Mutations in a minibinder designed against a DUF4276 family protein

The target is a DUF4276 family protein from Acidobacteriota.

Target sequence: MKVAILSESSADESAIRIILEALLGRETEGIASLPLRSRGWPSVIRVLPTVLKYLHYRTDAEALVVIVDSDDSTVHQSSHDEENGADMLCRLCQLRNVVSLETTRLRPVAGRSQIKVALGLAVPAIEAWYLCGSDPHVNEAAWARRLQQEQITYTRRTLKEDVYGTERPTIELEMKHATNAARQLINELSLLEQLFPNGFGSFARDVRDW

Starting binder sequence: QDEDDLRDLLRSFRNQAKSFRRDAKNGRGHDHDAAADDDDDGDDDYDDSADLLRFLSAILADILRELARRQ

Computed backbone of the complex, before any changes:
């Protein structure tokens, strides 16, 4: 299955592919001709319509995965999944809106089905997923309390230090720790979904519906 | 591939590239959350609009090459 992944770094893309393959129960391959580079939220949301068009018309991609960090934005909630419940302060809801609008504009290509999409929100950043199983205090509900000005035991900076040993890892160090964490996470997917039910859970449910 | 699809894609790229050139000139596309540098890895939150423009330009070149091949 040919799957394009849009995330914040090439290290995270590699980790997301490992997790994706475990969710699918089969191997995937990237799109060799895609000039796409990993980018942060401001760039991802701006470029996503163009990425969808390019994948659809100019590549043989079968699916697109988009995983973004929530940072200080609204944590996705199950109420956002209800009809008319979307919250445009939520990055996952914004991604869904862009994908929904853009896919209605894509014209059919002979011999191809519509590109499958899976969207995820890492709360507050993907390093929180990498710590699953080692620090249960790191979870979606905890970060939601921090956004309400409650004290919690971690920050985005401490997550990077806990995963990489530094808050400014080289790409090589980031790749090593991200892929090692992903290989452990495939044995803990139920726990990951329990701790991150809306951000990771939405991604997992989208893949399951492919 | 249908020529109309390619021209629509070309139009989309040109519109996006105009937006990125405007943002690169003004610095808005970088949107420095520079005031939030305590919890933030500046590299993760800061994308250069010039890099995005380079990405779109490569796609534009691919589309223009295909349109020219069909002539």
């Amino acid at each position: 299955m040919k799957v394009a992944i849009l995330s914040e770094s090439s290290a995270d893309e590699s980790a997301i592919r490992i997790i994706l393959e475990a969710l699918l129960g089969r191997e995937t391959e990237g799109i060799a001709s895609l000039p796409l580079r990993s980018r942060g939220w401001p760039s991802v949301i701006r470029v996503l319509p163009t990425v969808l068009k390019y994948l659809h018309y100019r590549t043989d991609a079968e699916a697109l995965v988009v995983i973004v960090d929530s940072d200080d934005s609204t944590v996705h909630q199950s109420s956002h999944d209800e009809e008319n419940g979307a919250d445009m302060l939520c990055r996952l809801c914004q991604l869904r809106n862009v994908v929904s609008l853009e896919t209605t504009r894509l014209r059919p290509v002979a011999g191809r089905s519509q590109i499958k999409v899976a969207l995820g929100l890492a709360v507050p950043a993907i390093e929180a997923w990498y710590l699953c199983g080692s620090d249960p205090h790191v979870n979606e509900a905890a970060w939601a309390r921090r956004l309400q000005q409650e004290q919690i035991t971690y920050t985005r900076r401490t997550l990077k230090e806990d995963v990489y040993g530094t808050e400014r890892p080289t790409i090589e160090l980031e790749m090593k720790h991200a892929t090692n964490a992903a290989r452990q996470l495939i044995n803990e997917l139920s726990l990951l979904e329990q701790l991150f039910p809306n951000g990771f859970g939405s991604f997992a449910r989208d893949v399951r519906d492919w | 591939q249908d020529e109309d699809d390619l021209r629509d894609l070309l139009r989309s790229f040109r519109n996006q590239a105009k937006s990125f050139r405007r943002d690169a000139k003004n610095g808005r596309g970088h949107d420095h959350d520079a005031a939030a540098d305590d919890d933030d890895d500046g590299d993760d939150d800061y994308d250069d609009s010039a890099d995005l423009l380079r990405f779109l330009s490569a796609i534009l070149a691919d589309i223009l090459r295909e349109l020219a091949r069909r002539q």

All structures and binding outcomes described here are computational predictions, and none has been measured.

The first mutant, F20M+F55M, is about as likely to bind as the starting design, by the model. Methionine keeps the greasy character of phenylalanine but replaces its ring with a flexible chain. In the binder's first helix, Met20 rests against target Arg46 as Phe20 did. In the second helix, Met55 holds on to target Leu36 and Val47 but gives up Pro35 and Val51. Small gains and losses elsewhere may offset one another, and the starting design remains the baseline.

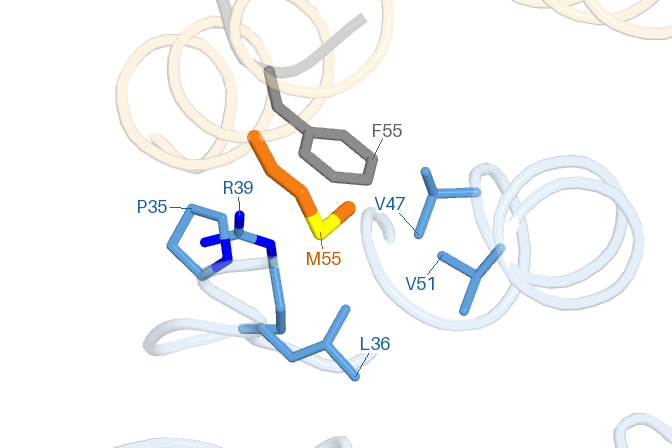
F55M beside target Pro35, Leu36, Val47 and Val51, with the old side chain gray, the new one orange and target residues blue. Only one of the repeated predictions is pictured each time, with dashes for its possible hydrogen bonds; only those that persist from model to model count as bonds in the text.

D4Q+F20Q+D41K+R54Y is a poorer predicted binder, and the model cannot place it reliably. Binder Asp4 only grazed target Arg107, and binder Arg54 sat near the like charge of target Arg37. The other mutations may cost more: Gln20 puts a polar group where a ring lay against target Arg46, and Lys41 reverses a loop charge that paired with target Lys160. Their separate effects are unknown.

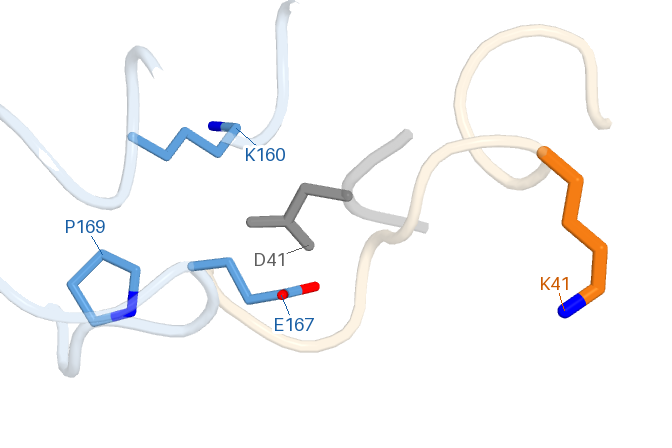
D41K near target Lys160, Glu167 and Pro169, with the mutant laid onto the baseline pose.

F55Y performs about as well as the baseline in silico, although its pose is uncertain. It adds a hydroxyl to a binder ring that lay among target Pro35, Leu36, Val47 and Val51. These nonpolar side chains offer no obvious hydrogen-bond partner, which may be why nothing is gained. The mutation is not kept.

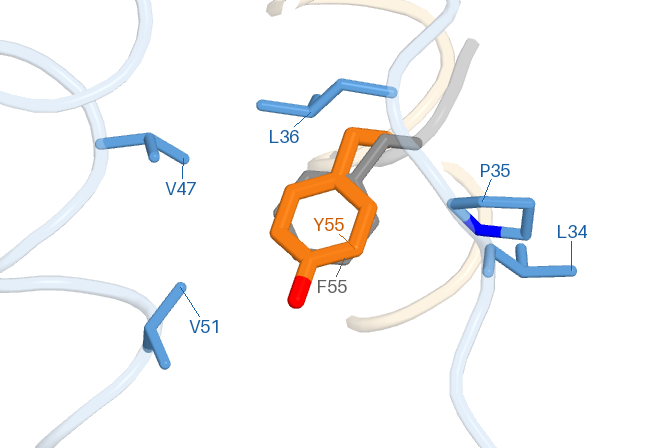
F55Y among target Leu34, Pro35, Leu36, Val47 and Val51.

Q16L is more likely to bind, by the model. Gln16, in the binder's first helix, made a hydrogen bond to the backbone of target Arg46, whereas Leu16 nestles against Arg46, Val47 and Thr50. Covering this largely nonpolar surface appears to be worth more than the hydrogen bond. The pose also shifts: binder Asp8 switches its salt bridge from target Arg107 to Lys53, binder Phe20 reaches target Val47, binder Asp48 meets target Arg39, and binder Phe55 leaves target Pro35. This mutant becomes the baseline.

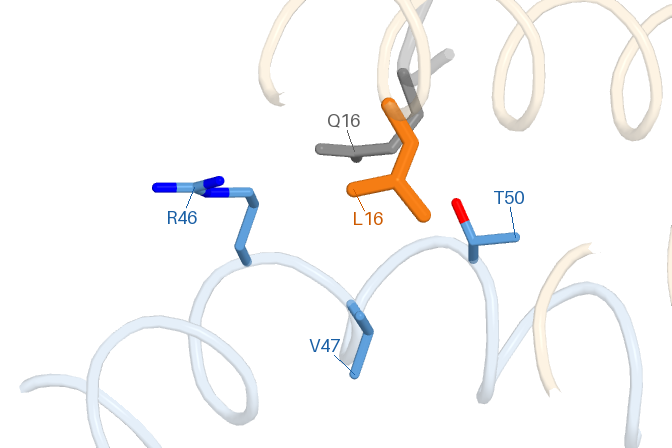
Q16L with target Arg46, Val47 and Thr50.

D62G underperforms the new baseline in silico and has no dependable pose. Asp62, in the binder's second helix, lay against target Tyr54, hydrogen-bonded to it and formed a salt bridge with target Arg58. Glycine has no side chain to do any of this and also tends to destabilize helices, so either effect could explain the decline.

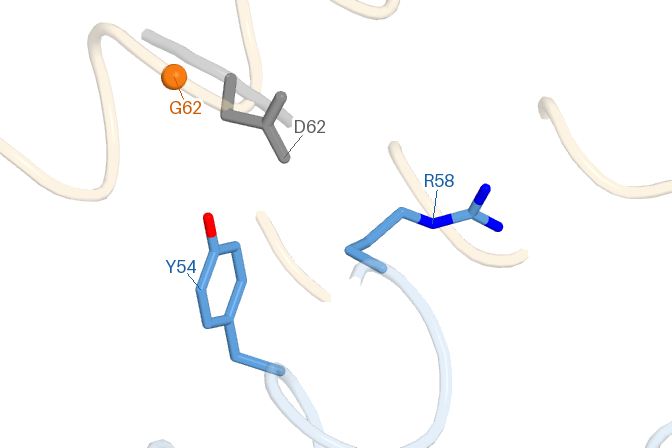
D62G beside target Tyr54 and Arg58.

L6Y+I59W is a far poorer predicted binder, with no reliable placement. Leu6, in the binder's first helix, leaned on target Arg58, while Ile59, in the second, fitted against target Leu34 and Tyr54. Both become larger aromatic residues. Crowding is a plausible cause, but it cannot be pinned on either position.

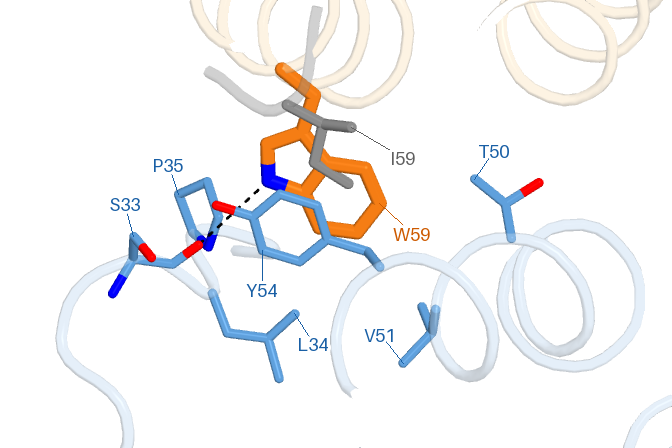
I59W near target Leu34, Pro35, Val51 and Tyr54.

With S12A+D31Y+D38Y+Y46M, the design is less likely to bind, by the model, and its position on the target is unresolved. Ala12, in the binder's first helix, lacks the hydroxyl that bonded to target Thr50. In the binder's loop, Tyr38 removes a charge that paired with target Arg157, Met46 replaces a ring that lay on target Arg39, and Tyr31 adds bulk where there was only a glancing contact with target Pro42. Any of these could contribute.

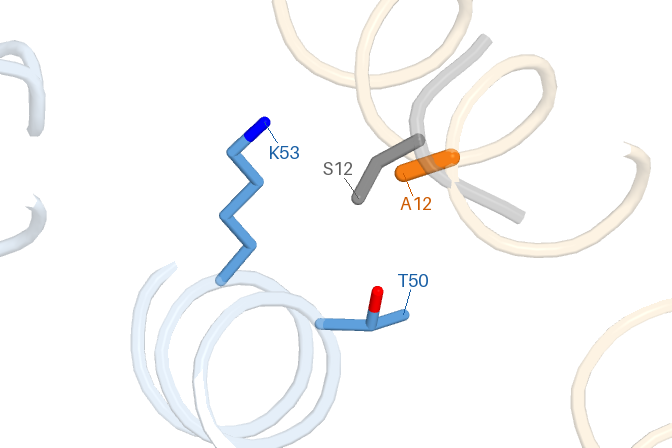
S12A beside target Thr50 and Lys53.

I59L+D62S also underperforms in silico, without a trustworthy pose. Both mutations alter the part of the binder's second helix that meets target Tyr54. Leucine reshapes the side chain that also touched target Leu34, and serine is too short and uncharged to reproduce the salt bridge from binder Asp62 to target Arg58. The result agrees with D62G, although the second mutation clouds the comparison.

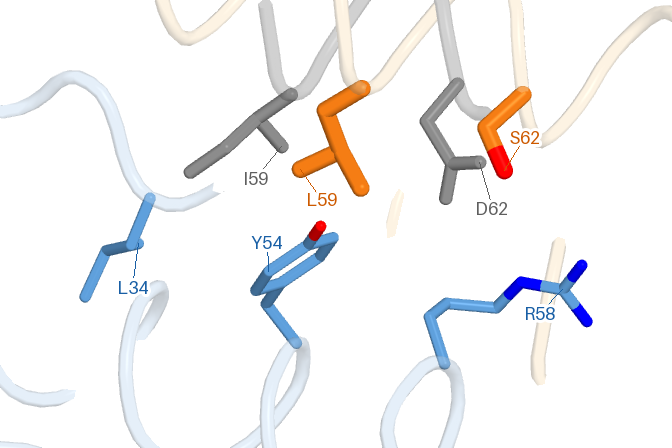
I59L+D62S with target Leu34, Tyr54 and Arg58.

I59L alone is likewise a poorer predicted binder. Binder Leu59 still touches target Leu34 and Tyr54, though the pose shifts, so the contacts do not explain the loss. Leucine and isoleucine differ only in where they branch, which suggests that this site is sensitive to shape as well as to hydrophobicity.

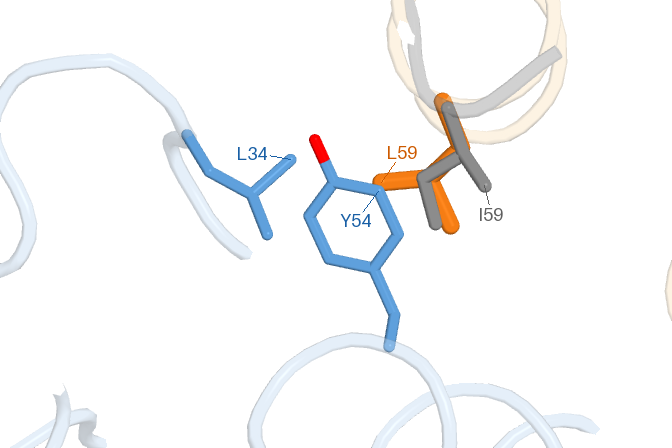
I59L against target Leu34 and Tyr54.

By the model, F20L+D38I is less likely to bind, and no firm pose emerges. Binder Phe20 spanned target Arg46 and Val47, and leucine offers less surface and no flat ring to lay against arginine. Ile38 removes the binder loop's salt bridge to target Arg157. The earlier mutant carrying D38Y also declined, but neither isolates that position.

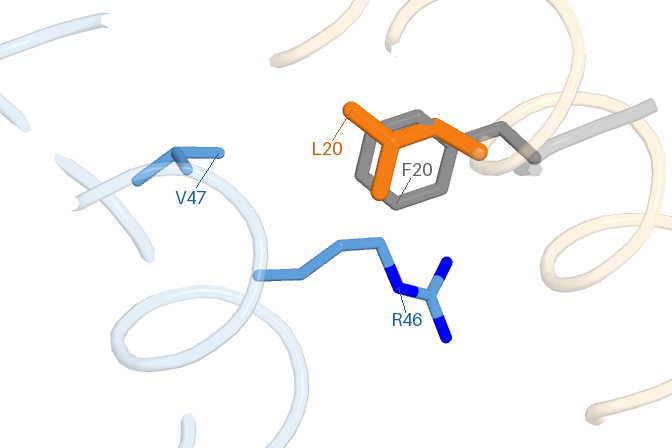
F20L near target Arg46 and Val47, with the mutant laid onto the baseline pose.

D4E+F55M outperforms the baseline in silico by a wide margin. Binder residue 4, in the first helix, has no lasting target contact before or after. Binder Phe55 lay on target Leu36, Val47 and Val51, whereas Met55 lies along Leu36 and Arg37, and binder Ser49 gains a hydrogen bond to target Arg39. Flexible methionine may suit this target loop, while glutamate may steady the binder's helix. Neither is tested alone, and F55M brought no net gain when paired with F20M before Leu16 was present, so context may matter. Both mutations join Q16L in the baseline.

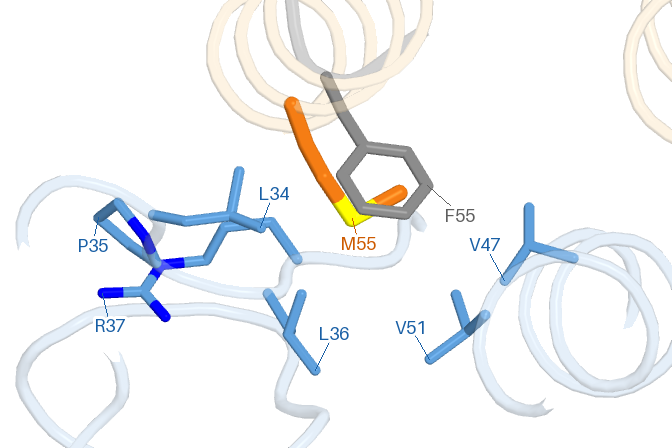
F55M near target Leu36, Arg37, Val47 and Val51.

L9F+S19L+D45L+I59R is a much poorer predicted binder that the model cannot position with confidence. Binder Ser19 scarcely reached target Arg46, and Asp45, in the binder's loop, had no stable partner. The other mutations strike closer contacts: Phe9 enlarges a side chain fitted against target Lys53 and Tyr54, and Arg59 brings a charge to the hydrophobic site at target Leu34 and Tyr54. These are the likelier causes, though neither is isolated.

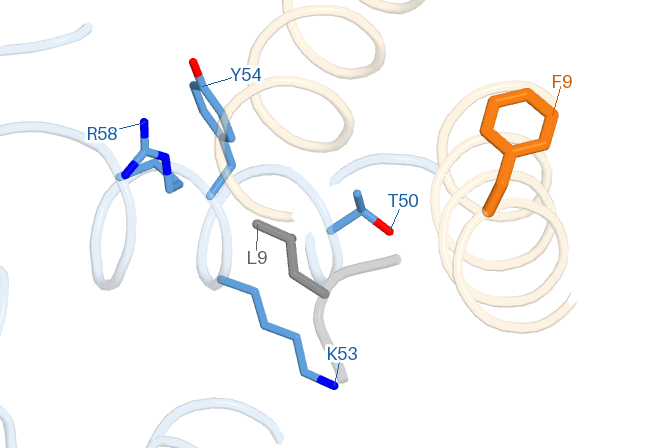
L9F near target Thr50, Lys53, Tyr54 and Arg58, with the mutant laid onto the baseline pose.

D23E+E66D is far less likely to bind, by the model, despite preserving both charges. The longer Glu23, in the binder's first helix, keeps the salt bridge to target Arg46 and now rests against it. The shorter Asp66, in the second, still pairs with target Arg58. Elsewhere, binder Leu16 loses target Thr50 and binder Asp62 loses target Tyr54, while binder Asp8 and Met55 gain contact with target Lys53 and Val51, respectively. Changing the reach of the acids may unsettle the helices, but the contacts only partly account for so large a drop.

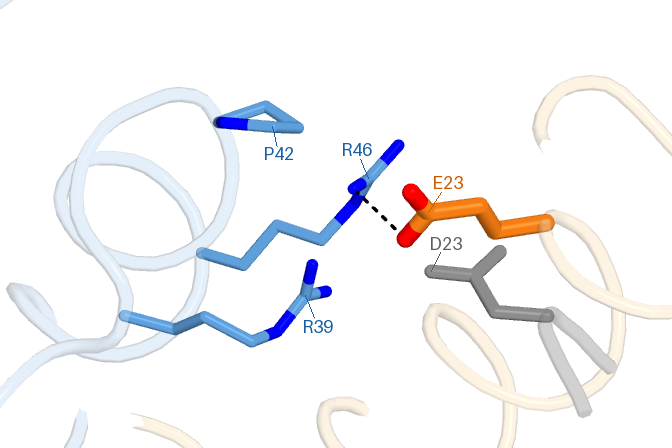
D23E with target Arg39, Pro42 and Arg46.

Q1N+S12Y+D51E+E66I underperforms heavily in silico, and its pose is indeterminate. Tyr12 puts a bulky ring where a small binder serine hydrogen-bonded to target Thr50, and Ile66 removes a salt bridge to target Arg58. Either could be costly. The other mutations are conservative, at binder Gln1, which brushed target Arg107, and binder Asp51, which rested on target Arg37.

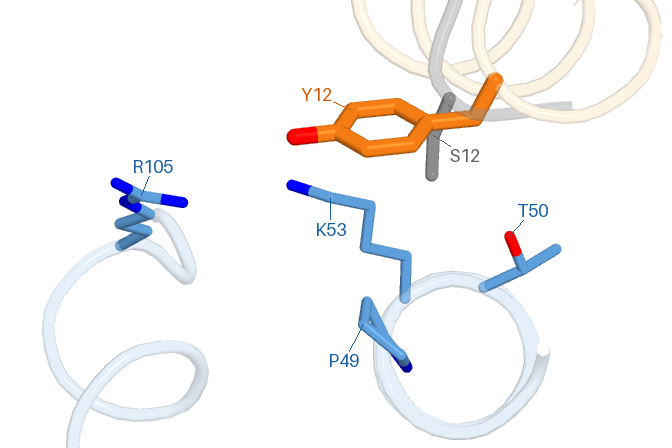
S12Y near target Pro49, Thr50, Lys53 and Arg105.

D2E+D40Q+D48A+I59M is a better predicted binder, with a shifted pose. Binder Glu2 makes no persistent contact, and Gln40, in the loop, just reaches target Arg156. In the binder's second helix, Ala48 keeps the contact with target Arg39 while removing a charge that sat near target Glu8. Met59 retains target Leu34 and Tyr54. Relief of repulsion and the adaptable, unbranched methionine are both plausible contributors, but the credit cannot be divided. All four mutations are carried into the baseline.

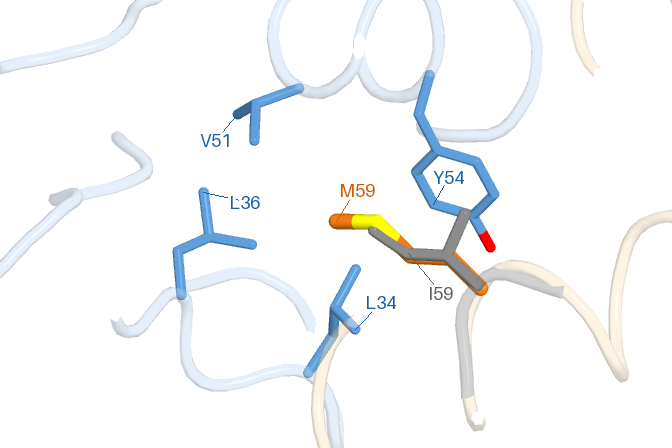
I59M among target Leu34, Leu36, Val51 and Tyr54.

The model makes L9N+S19L far less likely to bind and places it in a different pose. Binder Leu9 had packed against target Lys53 and Tyr54, whereas polar Asn9 hydrogen-bonds to Ser43 and the backbone of Arg39 elsewhere on the target. Binder Leu19 cannot make the hydrogen bond that Ser19 had formed with target Arg46, and ends up against target Tyr54. The new contacts probably reflect loss of the original fit, to which both mutations may contribute.

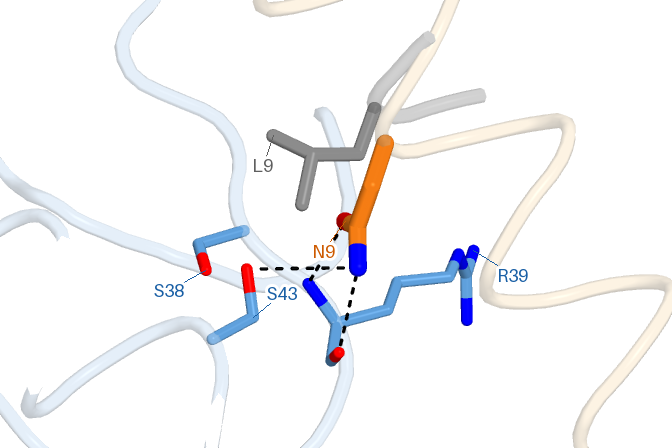
L9N near target Ser38, Arg39 and Ser43, with the baseline binder laid onto the new pose.

D5N+D23E is neither a better nor a poorer predicted binder. Asn5, in the binder's first helix, stays against target Tyr57 but trades a salt bridge with Arg107 for a hydrogen bond. Binder Glu23 pairs with target Arg39 as well as Arg46, and as the pose shifts, binder Leu9 reaches target Tyr57 and Arg58. These changes may cancel out. The tolerance of Glu23 here points toward E66D in the earlier decline, although the backgrounds differ. The baseline is unchanged.

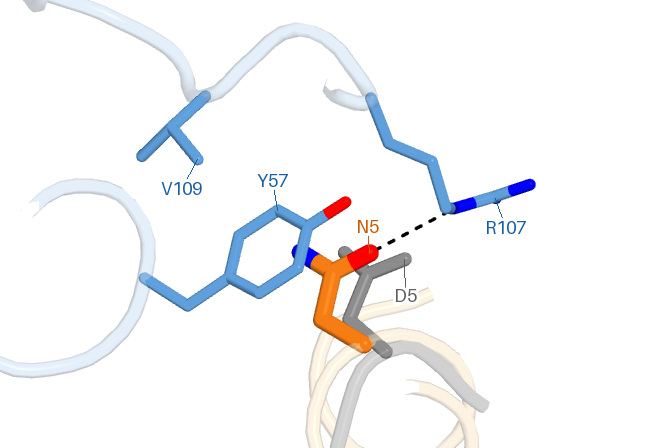
D5N beside target Tyr57, Arg107 and Val109.

The best design overall carries D2E+D4E+Q16L+D40Q+D48A+F55M+I59M. It is a far better predicted binder than the starting design, and its modelled interface is confident.

Final binder sequence: QEEEDLRDLLRSFRNLAKSFRRDAKNGRGHDHDAAADDDQDGDDDYDASADLLRMLSAMLADILRELARRQ

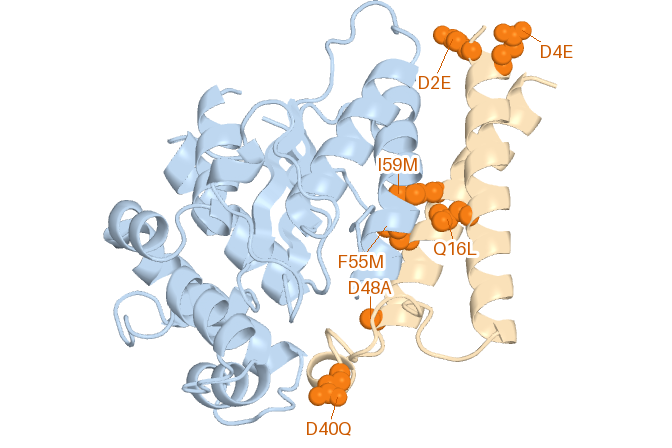
The final complex, with the target pale blue, the binder pale orange and side chains that differ from the start shown as orange spheres.

The predictions favor a binder whose two helices cover the target's surface from Arg46 to Arg58, and the adjoining Leu34 to Arg37 loop, with moderately sized nonpolar side chains. The clearest preference is for leucine at binder position 16, against target Arg46, Val47 and Thr50. Binder Leu9 on target Lys53 and Tyr54, binder Phe13 on target Thr50 and binder Phe20 on target Arg46 and Val47 extend this packing. Methionines at binder positions 55 and 59 fit the target loop, although each gain came with other mutations.

Around this core, the predictions favor acids facing the target's basic residues: binder Asp62 at Tyr54 and Arg58, Glu66 near Arg58, Asp or Glu at position 23 by Arg46, and Asp8 at Lys53. Small serines at binder positions 12 and 19 supply hydrogen bonds to target Thr50 and Arg46, and an uncharged residue at binder position 48 avoids repulsion from target Glu8. Single mutants argue against glycine at binder position 62 and leucine at 59. Combined mutants suggest, less firmly, avoiding bulky rings at binder positions 6, 9, 12 and 59, polar or charged groups at 9, 20 and 59, and shortening or removing the acid at 66.